# Design review: a minibinder against a Micromonospora heavy-metal-associated domain

The surface covered by this binder ran along the target's N-terminal strand, with a loop and the start of a helix beside it and the C-terminal tail nearby. It offered backbone hydrogen bonds, small nonpolar patches and a few charges. The target was a heavy-metal-associated domain-containing protein from Micromonospora, possibly a single domain of it, and the binder had 71 residues. Nothing here was measured: every structure and outcome was a computed prediction.

Target sequence: MNDTITYMLAVPGICCDRCESAVRRILEALPGVHRAHVSVAAGRAVVDADPVRVTAALLATALGAAGYPARLERL

Starting binder sequence: SSESKEDEEDDAWLIIFEFTDEKGEEIMGVMATVSSKSVSARILRIIRKVRRDLEEMGYIVISITIRREKQ

The predicted pose of the binder on its target:
Amino acid sequence: MNDTITYMLAVPGICCDRCESAVRRILEALPGVHRAHVSVAAGRAVVDADPVRVTAALLATALGAAGYPARLERL
Amino acid sequence: SSESKEDEEDDAWLIIFEFTDEKGEEIMGVMATVSSKSVSARILRIIRKVRRDLEEMGYIVISITIRREKQ
Repeated sequence: MNDTITYMLAVPGICCDRCESAVRRILEALPGVHRAHVSVAAGRAVVDADPVRVTAALLATALGAAGYPARLERL
Repeated sequence: SSESKEDEEDDAWLIIFEFTDEKGEEIMGVMATVSSKSVSARILRIIRKVRRDLEEMGYIVISITIRREKQ
């Protein structure tokens, strides 16, 4: 059983399927990310990851470097 | 505790971080599930790591809740 942390990110730059695929690929390439579900309709990414290896800052930095500013989403 | 002869079966621990941004107007949350027999040094390290990450990003952590999620 793997420890898991779930982040919900607002990524307003997700405007199409191409952007969705890019964001998913970036997130899934990060070591420790178990999976990423990206929604164009919501402008949102939900990331399940290893809490030791992945931080919110890591996610935001990776997306921001690729041109997708991201912030933690409100409950 | 006699019925606890199951080999090394961990409990699921739910850890909920509630935090707000600098305005304090909206509450955000992050949730972790950690497998462990008890609240352990590893759980505490994860808690400290997540809290530090949030604080370094400029968030204010309001509460941290640890709950055992049996079954």

The binder's second strand paired with the target's N-terminal strand, while its first helix lay across target residues Pro51 to Ala57. Each round made mutations in the parent, meaning the best binder so far, and was judged against it.

## The paired strand and its flanks

Round 1 changed valine 34 to histidine and isoleucine 46 to valine, and predicted affinity fell sharply. On the second strand, His34 gained a hydrogen bond to target Asp3, but binder Ser35 lost its backbone bond to that residue. In the helix, the shorter Val46 still reached target Pro51 but no longer Val52. Either loss may have outweighed the new bond.

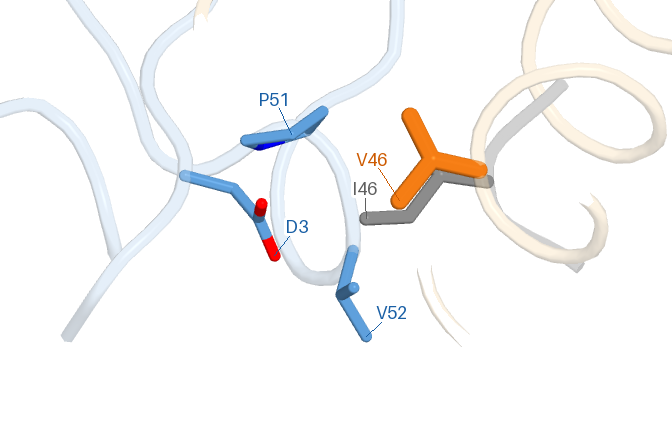
Isoleucine 46 to valine, with the old side chain in gray, the new one in orange, and target Asp3, Pro51 and Val52 in blue. Throughout, dashed lines are the polar contacts of just the one model drawn; only those that persist from model to model count as bonds in the text.

Round 2, methionine 28 to glutamine with glycine 29 to tryptophan, underperformed badly in silico. In the parent's second strand, Met28 had rested against target Arg74 and Gly29 had grazed target Leu75. The variant could not be placed reliably, so lost nonpolar contact and crowding by tryptophan were only possible explanations.

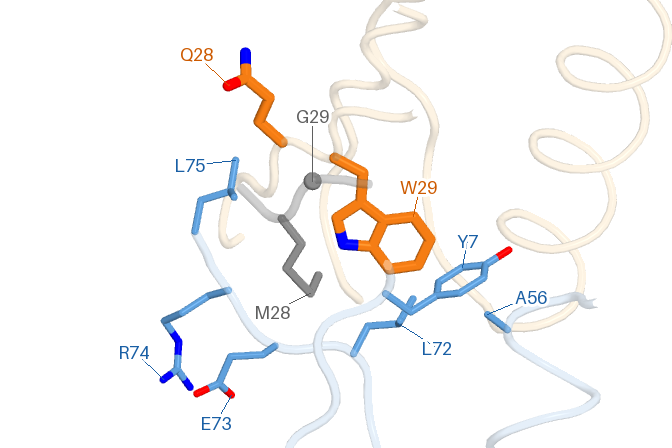
Glycine 29 to tryptophan and methionine 28 to glutamine, overlaid on the parent's pose near target Leu72, Arg74 and Leu75.

With glutamate 26 to valine and lysine 49 to glutamate, round 3 ranked far lower. Loop residue Glu26 had formed a salt bridge with target Arg74, and helix residue Lys49 had leaned on target Val52. One charge was removed and the other reversed, but no dependable complex emerged to show which mattered.

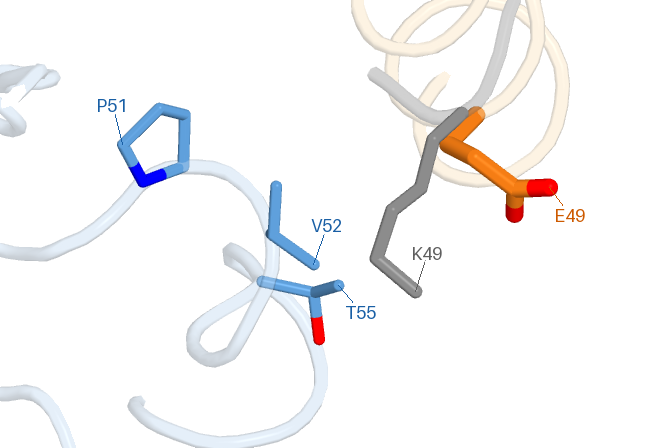
Lysine 49 to glutamate, overlaid on the parent's pose beside target Pro51, Val52 and Thr55.

Round 4 combined isoleucine 27 to lysine, threonine 33 to leucine and valine 34 to lysine, and predicted binding was much weaker. Thr33 had paired its backbone with target Thr4, Val34 had sat against target Asp3, and Ile27 had only brushed the tail. The variant's placement was uncertain. All three mutations removed beta-branched residues, which favor strands, and may have loosened the pairing edge.

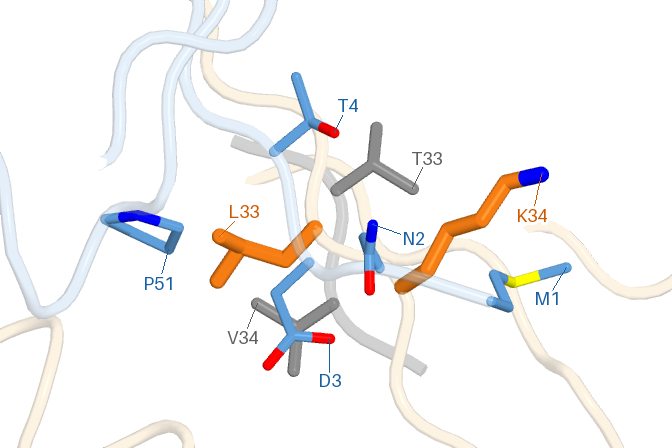
Threonine 33 to leucine and valine 34 to lysine, superimposed on the parent's pose by target Met1, Asp3 and Thr4.

In round 5, methionine 31 to glutamine, serine 35 to arginine and methionine 57 to tyrosine were predicted to diminish binding. Gln31 kept the backbone pairing with target Thr6, but Arg35 gave up serine's hydrogen bond to target Asp3. Tyr57 met only target Ala57, where methionine had also covered Ala56. Binder Met28, Ile46 and Asp53 lost contacts too, suggesting that the larger side chains disturbed the wider fit.

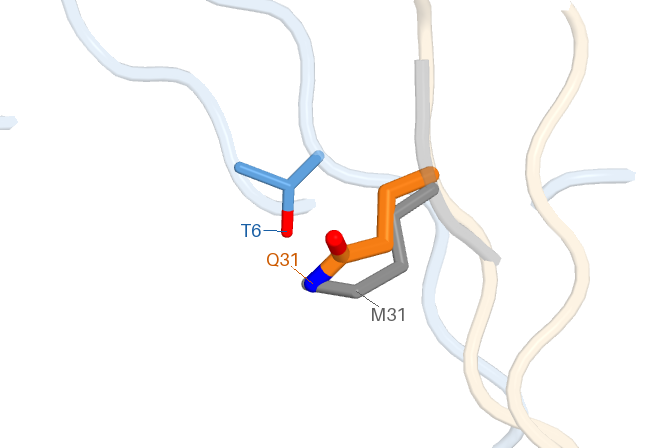
Methionine 31 to glutamine, opposite target Thr6.

Round 6 introduced glycine 29 to leucine, threonine 33 to tryptophan and valine 34 to leucine, and ranked far below the parent. The old residues had lain by target Leu75, Thr4 and Asp3, respectively. Added bulk might have hindered strand pairing, but the modelled complex was too uncertain to tell.

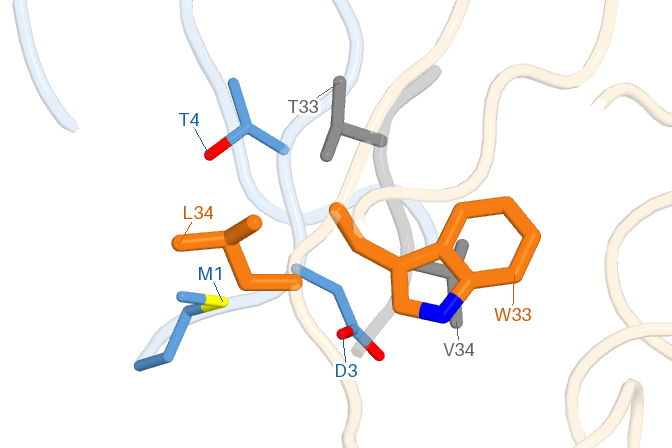
Threonine 33 to tryptophan and valine 34 to leucine, overlaid on the parent's pose near target Met1, Asp3 and Thr4.

## The target's helix, tail and strand face

Round 7 made glutamate 26 to serine, leucine 54 to isoleucine and methionine 57 to phenylalanine, and predicted affinity fell steeply. Ser26 lost the salt bridge to target Arg74, and Ile54 lost a faint contact with target Leu72. From the binder's helix, Phe57 kept target Ala56 and Ala57 and added Ala60 and Leu72. Broader nonpolar coverage was thus no guarantee of a better design.

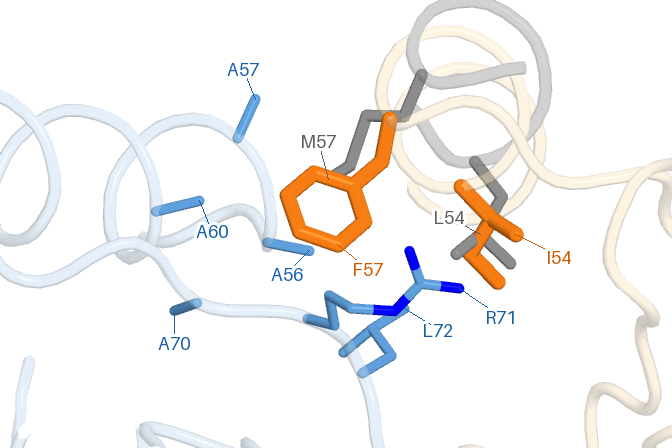
Methionine 57 to phenylalanine and leucine 54 to isoleucine, with target Ala56, Ala57, Ala60 and Leu72.

Round 8 brought isoleucine 27 to proline, glycine 29 to glutamine and arginine 68 to leucine, and outperformed the parent in silico. Ile27 and Gly29 had skimmed the target's tail, and none of the new residues, including Leu68 on the third strand, touched the target consistently. The contacts did not explain the gain, though replacing glycine and adding proline may have stiffened the binder. This variant became the parent.

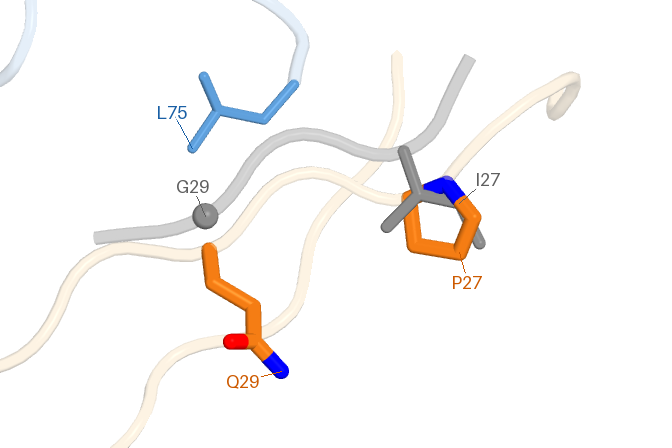
Isoleucine 27 to proline and glycine 29 to glutamine, near target Leu75.

Valine 30 to methionine and threonine 33 to arginine, in round 9, left predicted binding about the same. Met30 covered target Ile5 and Tyr7 as valine had, and Arg33 kept the backbone pairing with target Thr4. Binder Lys49 gained a hydrogen bond to the backbone of target Val52 without evident benefit. Neither mutation was kept from this round.

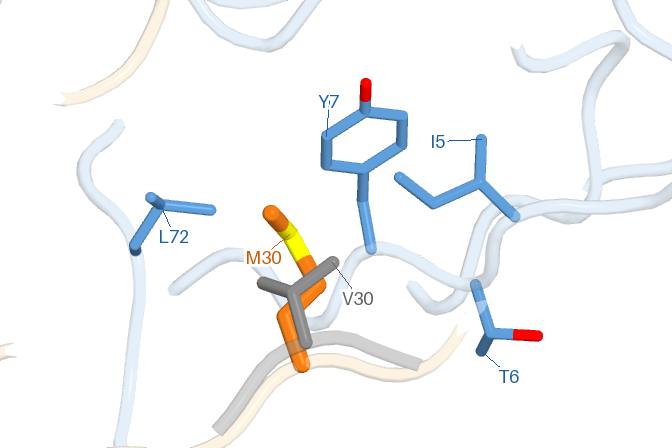
Valine 30 to methionine, with target Ile5, Thr6, Tyr7 and Leu72.

Round 10 changed phenylalanine 19 to tyrosine, glutamate 26 to phenylalanine and aspartate 53 to methionine, and ranked much lower. Phe19, on the first strand, had contacted target Leu72, while Glu26 only grazed target Arg74 in this parent. Asp53 had hydrogen-bonded to the backbone of target Ala56 and Ala57. Aspartate suits the exposed amides at the start of a helix, and methionine is a poor substitute. That was a plausible cause, although no trustworthy pose was obtained.

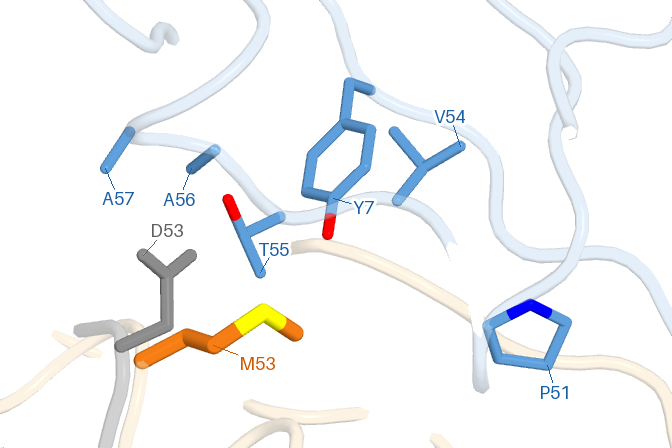
Aspartate 53 to methionine, by target Thr55, Ala56 and Ala57.

## The binder's helix and the loop before its second strand

Predicted binding was far weaker after arginine 42 to glutamate, isoleucine 46 to leucine and valine 50 to isoleucine in round 11. The binder shifted: Leu46 and Ile50 met target Glu73, whereas their predecessors had covered target Pro51, Val52 and Ile5. The salt bridge from Arg42 to target Asp3 disappeared. Repulsion between Glu42 and that aspartate may have driven the move, though the reshaped nonpolar residues could also have contributed.

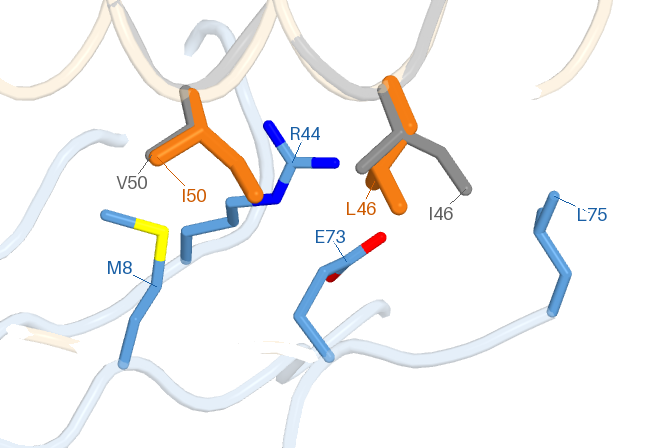
Isoleucine 46 to leucine and valine 50 to isoleucine near target Met8, Glu73 and Leu75, with the parent laid onto the new pose.

Round 12, glutamate 25 to glycine with glutamate 26 to arginine, ranked about level with the parent and was not kept. Gly25 came just within reach of target Arg74, and Arg26 replaced a glancing contact with a backbone hydrogen bond to it. The loop apparently tolerated losing both negative charges.

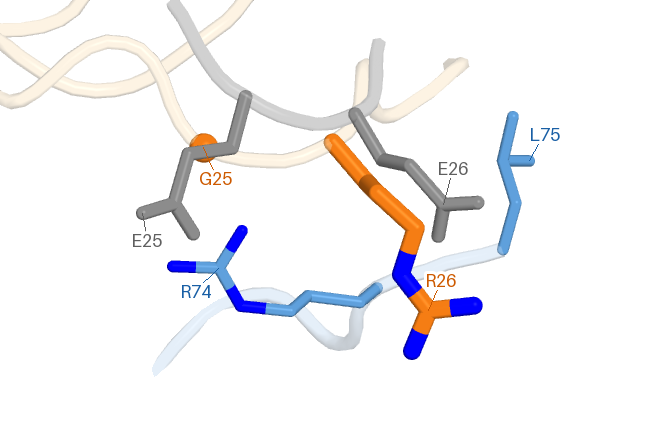
Glutamate 26 to arginine and glutamate 25 to glycine, beside target Arg74 and Leu75.

## Along the strand, between the target's termini

Round 13 paired threonine 33 to arginine with isoleucine 62 to threonine, and predicted affinity rose. Arg33 preserved the backbone bond to target Thr4 and also lay against target Met1, as its long aliphatic stem allows. Position 62, on the third strand, had no stable target contact before or after. Arg33 had brought no net gain alongside Met30 in round 9, so the credit could not go to it alone. Both mutations entered the parent.

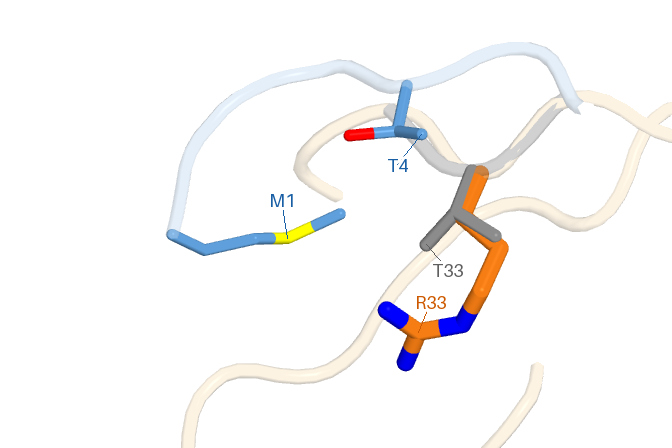
Threonine 33 to arginine, with target Met1 and Thr4.

In round 14, proline 27 to tyrosine, methionine 28 to isoleucine and valine 34 to asparagine underperformed heavily in silico. In the new parent, Pro27 made a backbone hydrogen bond with target Leu75, Met28 lay on target Arg74, and Val34 on target Asp3. Altering both ends of the strand may have undone these contacts, but the variant had no reliable placement.

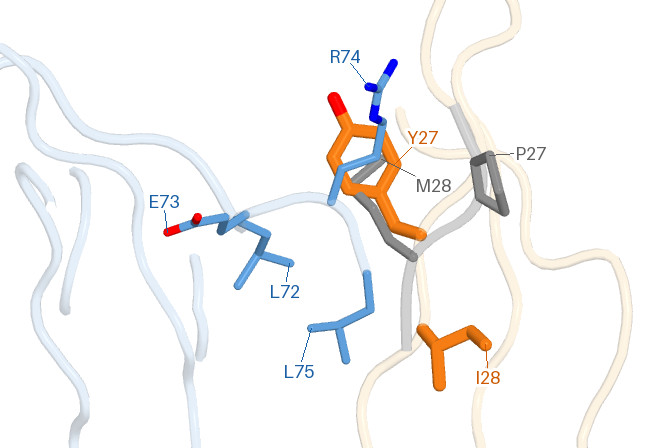
Proline 27 to tyrosine and methionine 28 to isoleucine, along target Leu72 to Leu75.

Round 15, valine 34 to tryptophan and lysine 49 to leucine, was predicted to diminish binding greatly. Trp34 still touched target Asp3, but binder Ser35 lost its backbone bond there and binder Arg33 left target Met1. Leu49 kept target Val52 but lost Thr55. The same Ser35 bond had vanished in round 1, suggesting that a ring at position 34 disturbed this end of the pairing.

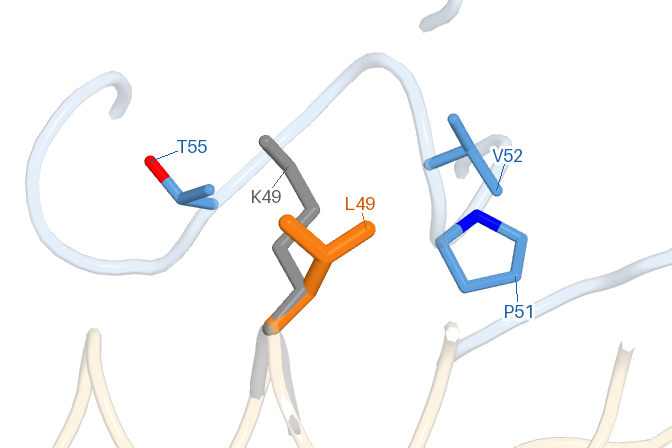
Lysine 49 to leucine, near target Pro51, Val52 and Thr55.

Round 16 changed valine 30 to leucine and valine 39 to serine, and predicted affinity held roughly steady. Leu30 retained target Tyr7 but not Ile5, and loop position 39 remained without a stable contact. Binder Arg33 also lost target Met1, which suggested that this contact was dispensable. The parent was retained.

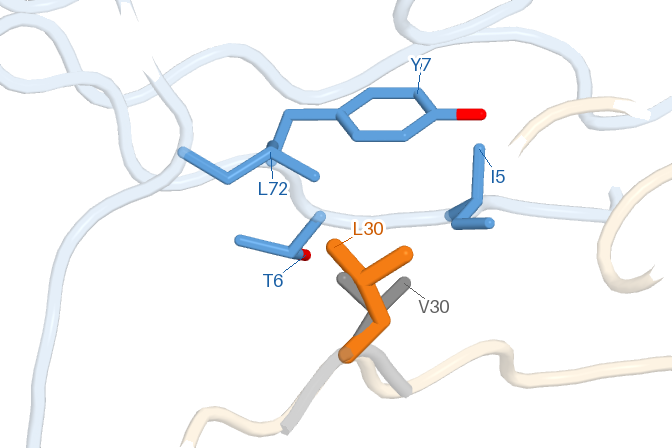
Valine 30 to leucine, with target Ile5, Thr6, Tyr7 and Leu72.

With threonine 20 to leucine, glutamate 26 to glycine and lysine 70 to arginine, round 17 ranked about the same and was not adopted. Positions 20 and 70 had no lasting target contact in either form. Gly26 gave up this parent's salt bridge to target Arg74, but binder Asp21 and Glu25 formed their own, probably compensating.

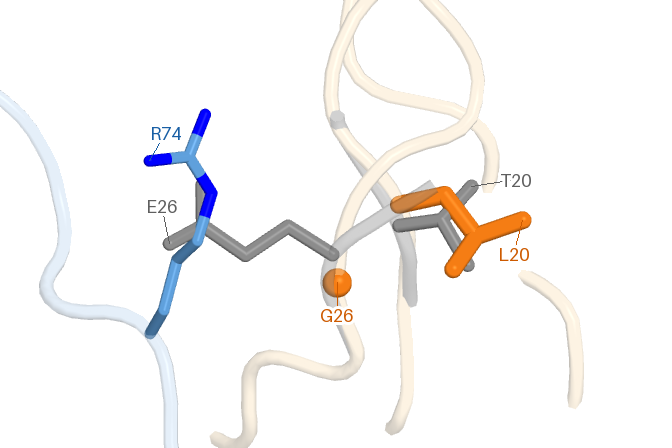
Glutamate 26 to glycine and threonine 20 to leucine, with target Arg74.

## The interface as a whole

The best design came from round 13 and ranked higher than the start, with a confidently predicted interface. It carried isoleucine 27 to proline, glycine 29 to glutamine, threonine 33 to arginine, isoleucine 62 to threonine and arginine 68 to leucine.

Final binder sequence: SSESKEDEEDDAWLIIFEFTDEKGEEPMQVMARVSSKSVSARILRIIRKVRRDLEEMGYIVTSITIRLEKQ

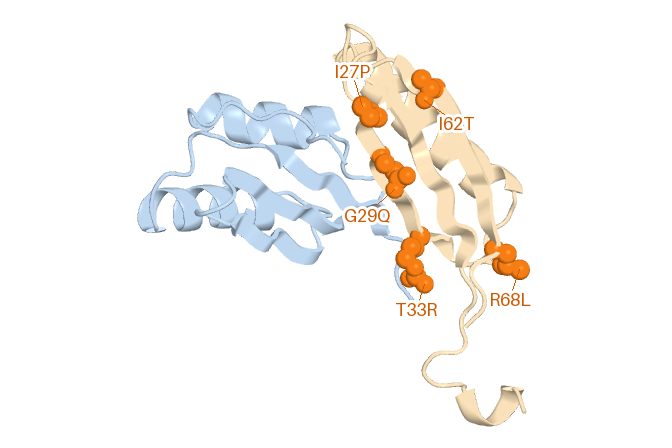
The final complex, with the target in pale blue, the binder in pale orange and side chains that differ from the start as orange spheres.

The predictions favored a binder strand whose backbone at positions 31, 33 and 35 bonded to target Thr6, Thr4 and Asp3, with compact valine at 34. A medium nonpolar residue at 30 suited target Tyr7. At the target's tail, the favored design set binder Phe19 and Tyr59 against Leu72, binder Met28 against Arg74, and binder Pro27 and Gln29 against Leu75. On the binder's helix, the predictions favored a positive Arg42 for target Asp3, aliphatic Ile46 and Val50 for target Pro51 and Ile5, and the long Lys49 over target Val52. Asp53 supplied a carboxylate at the start of the target's helix, with flexible Met57 alongside.

Loop position 26 could vary in some combinations. The predictions disfavored variants that replaced Val34 or Met28, put an aromatic ring at 57, reversed the charge at 42 or 49, or removed Asp53. Because every round combined mutations, these cautions applied to the combinations tried, and the share of each position remained an inference.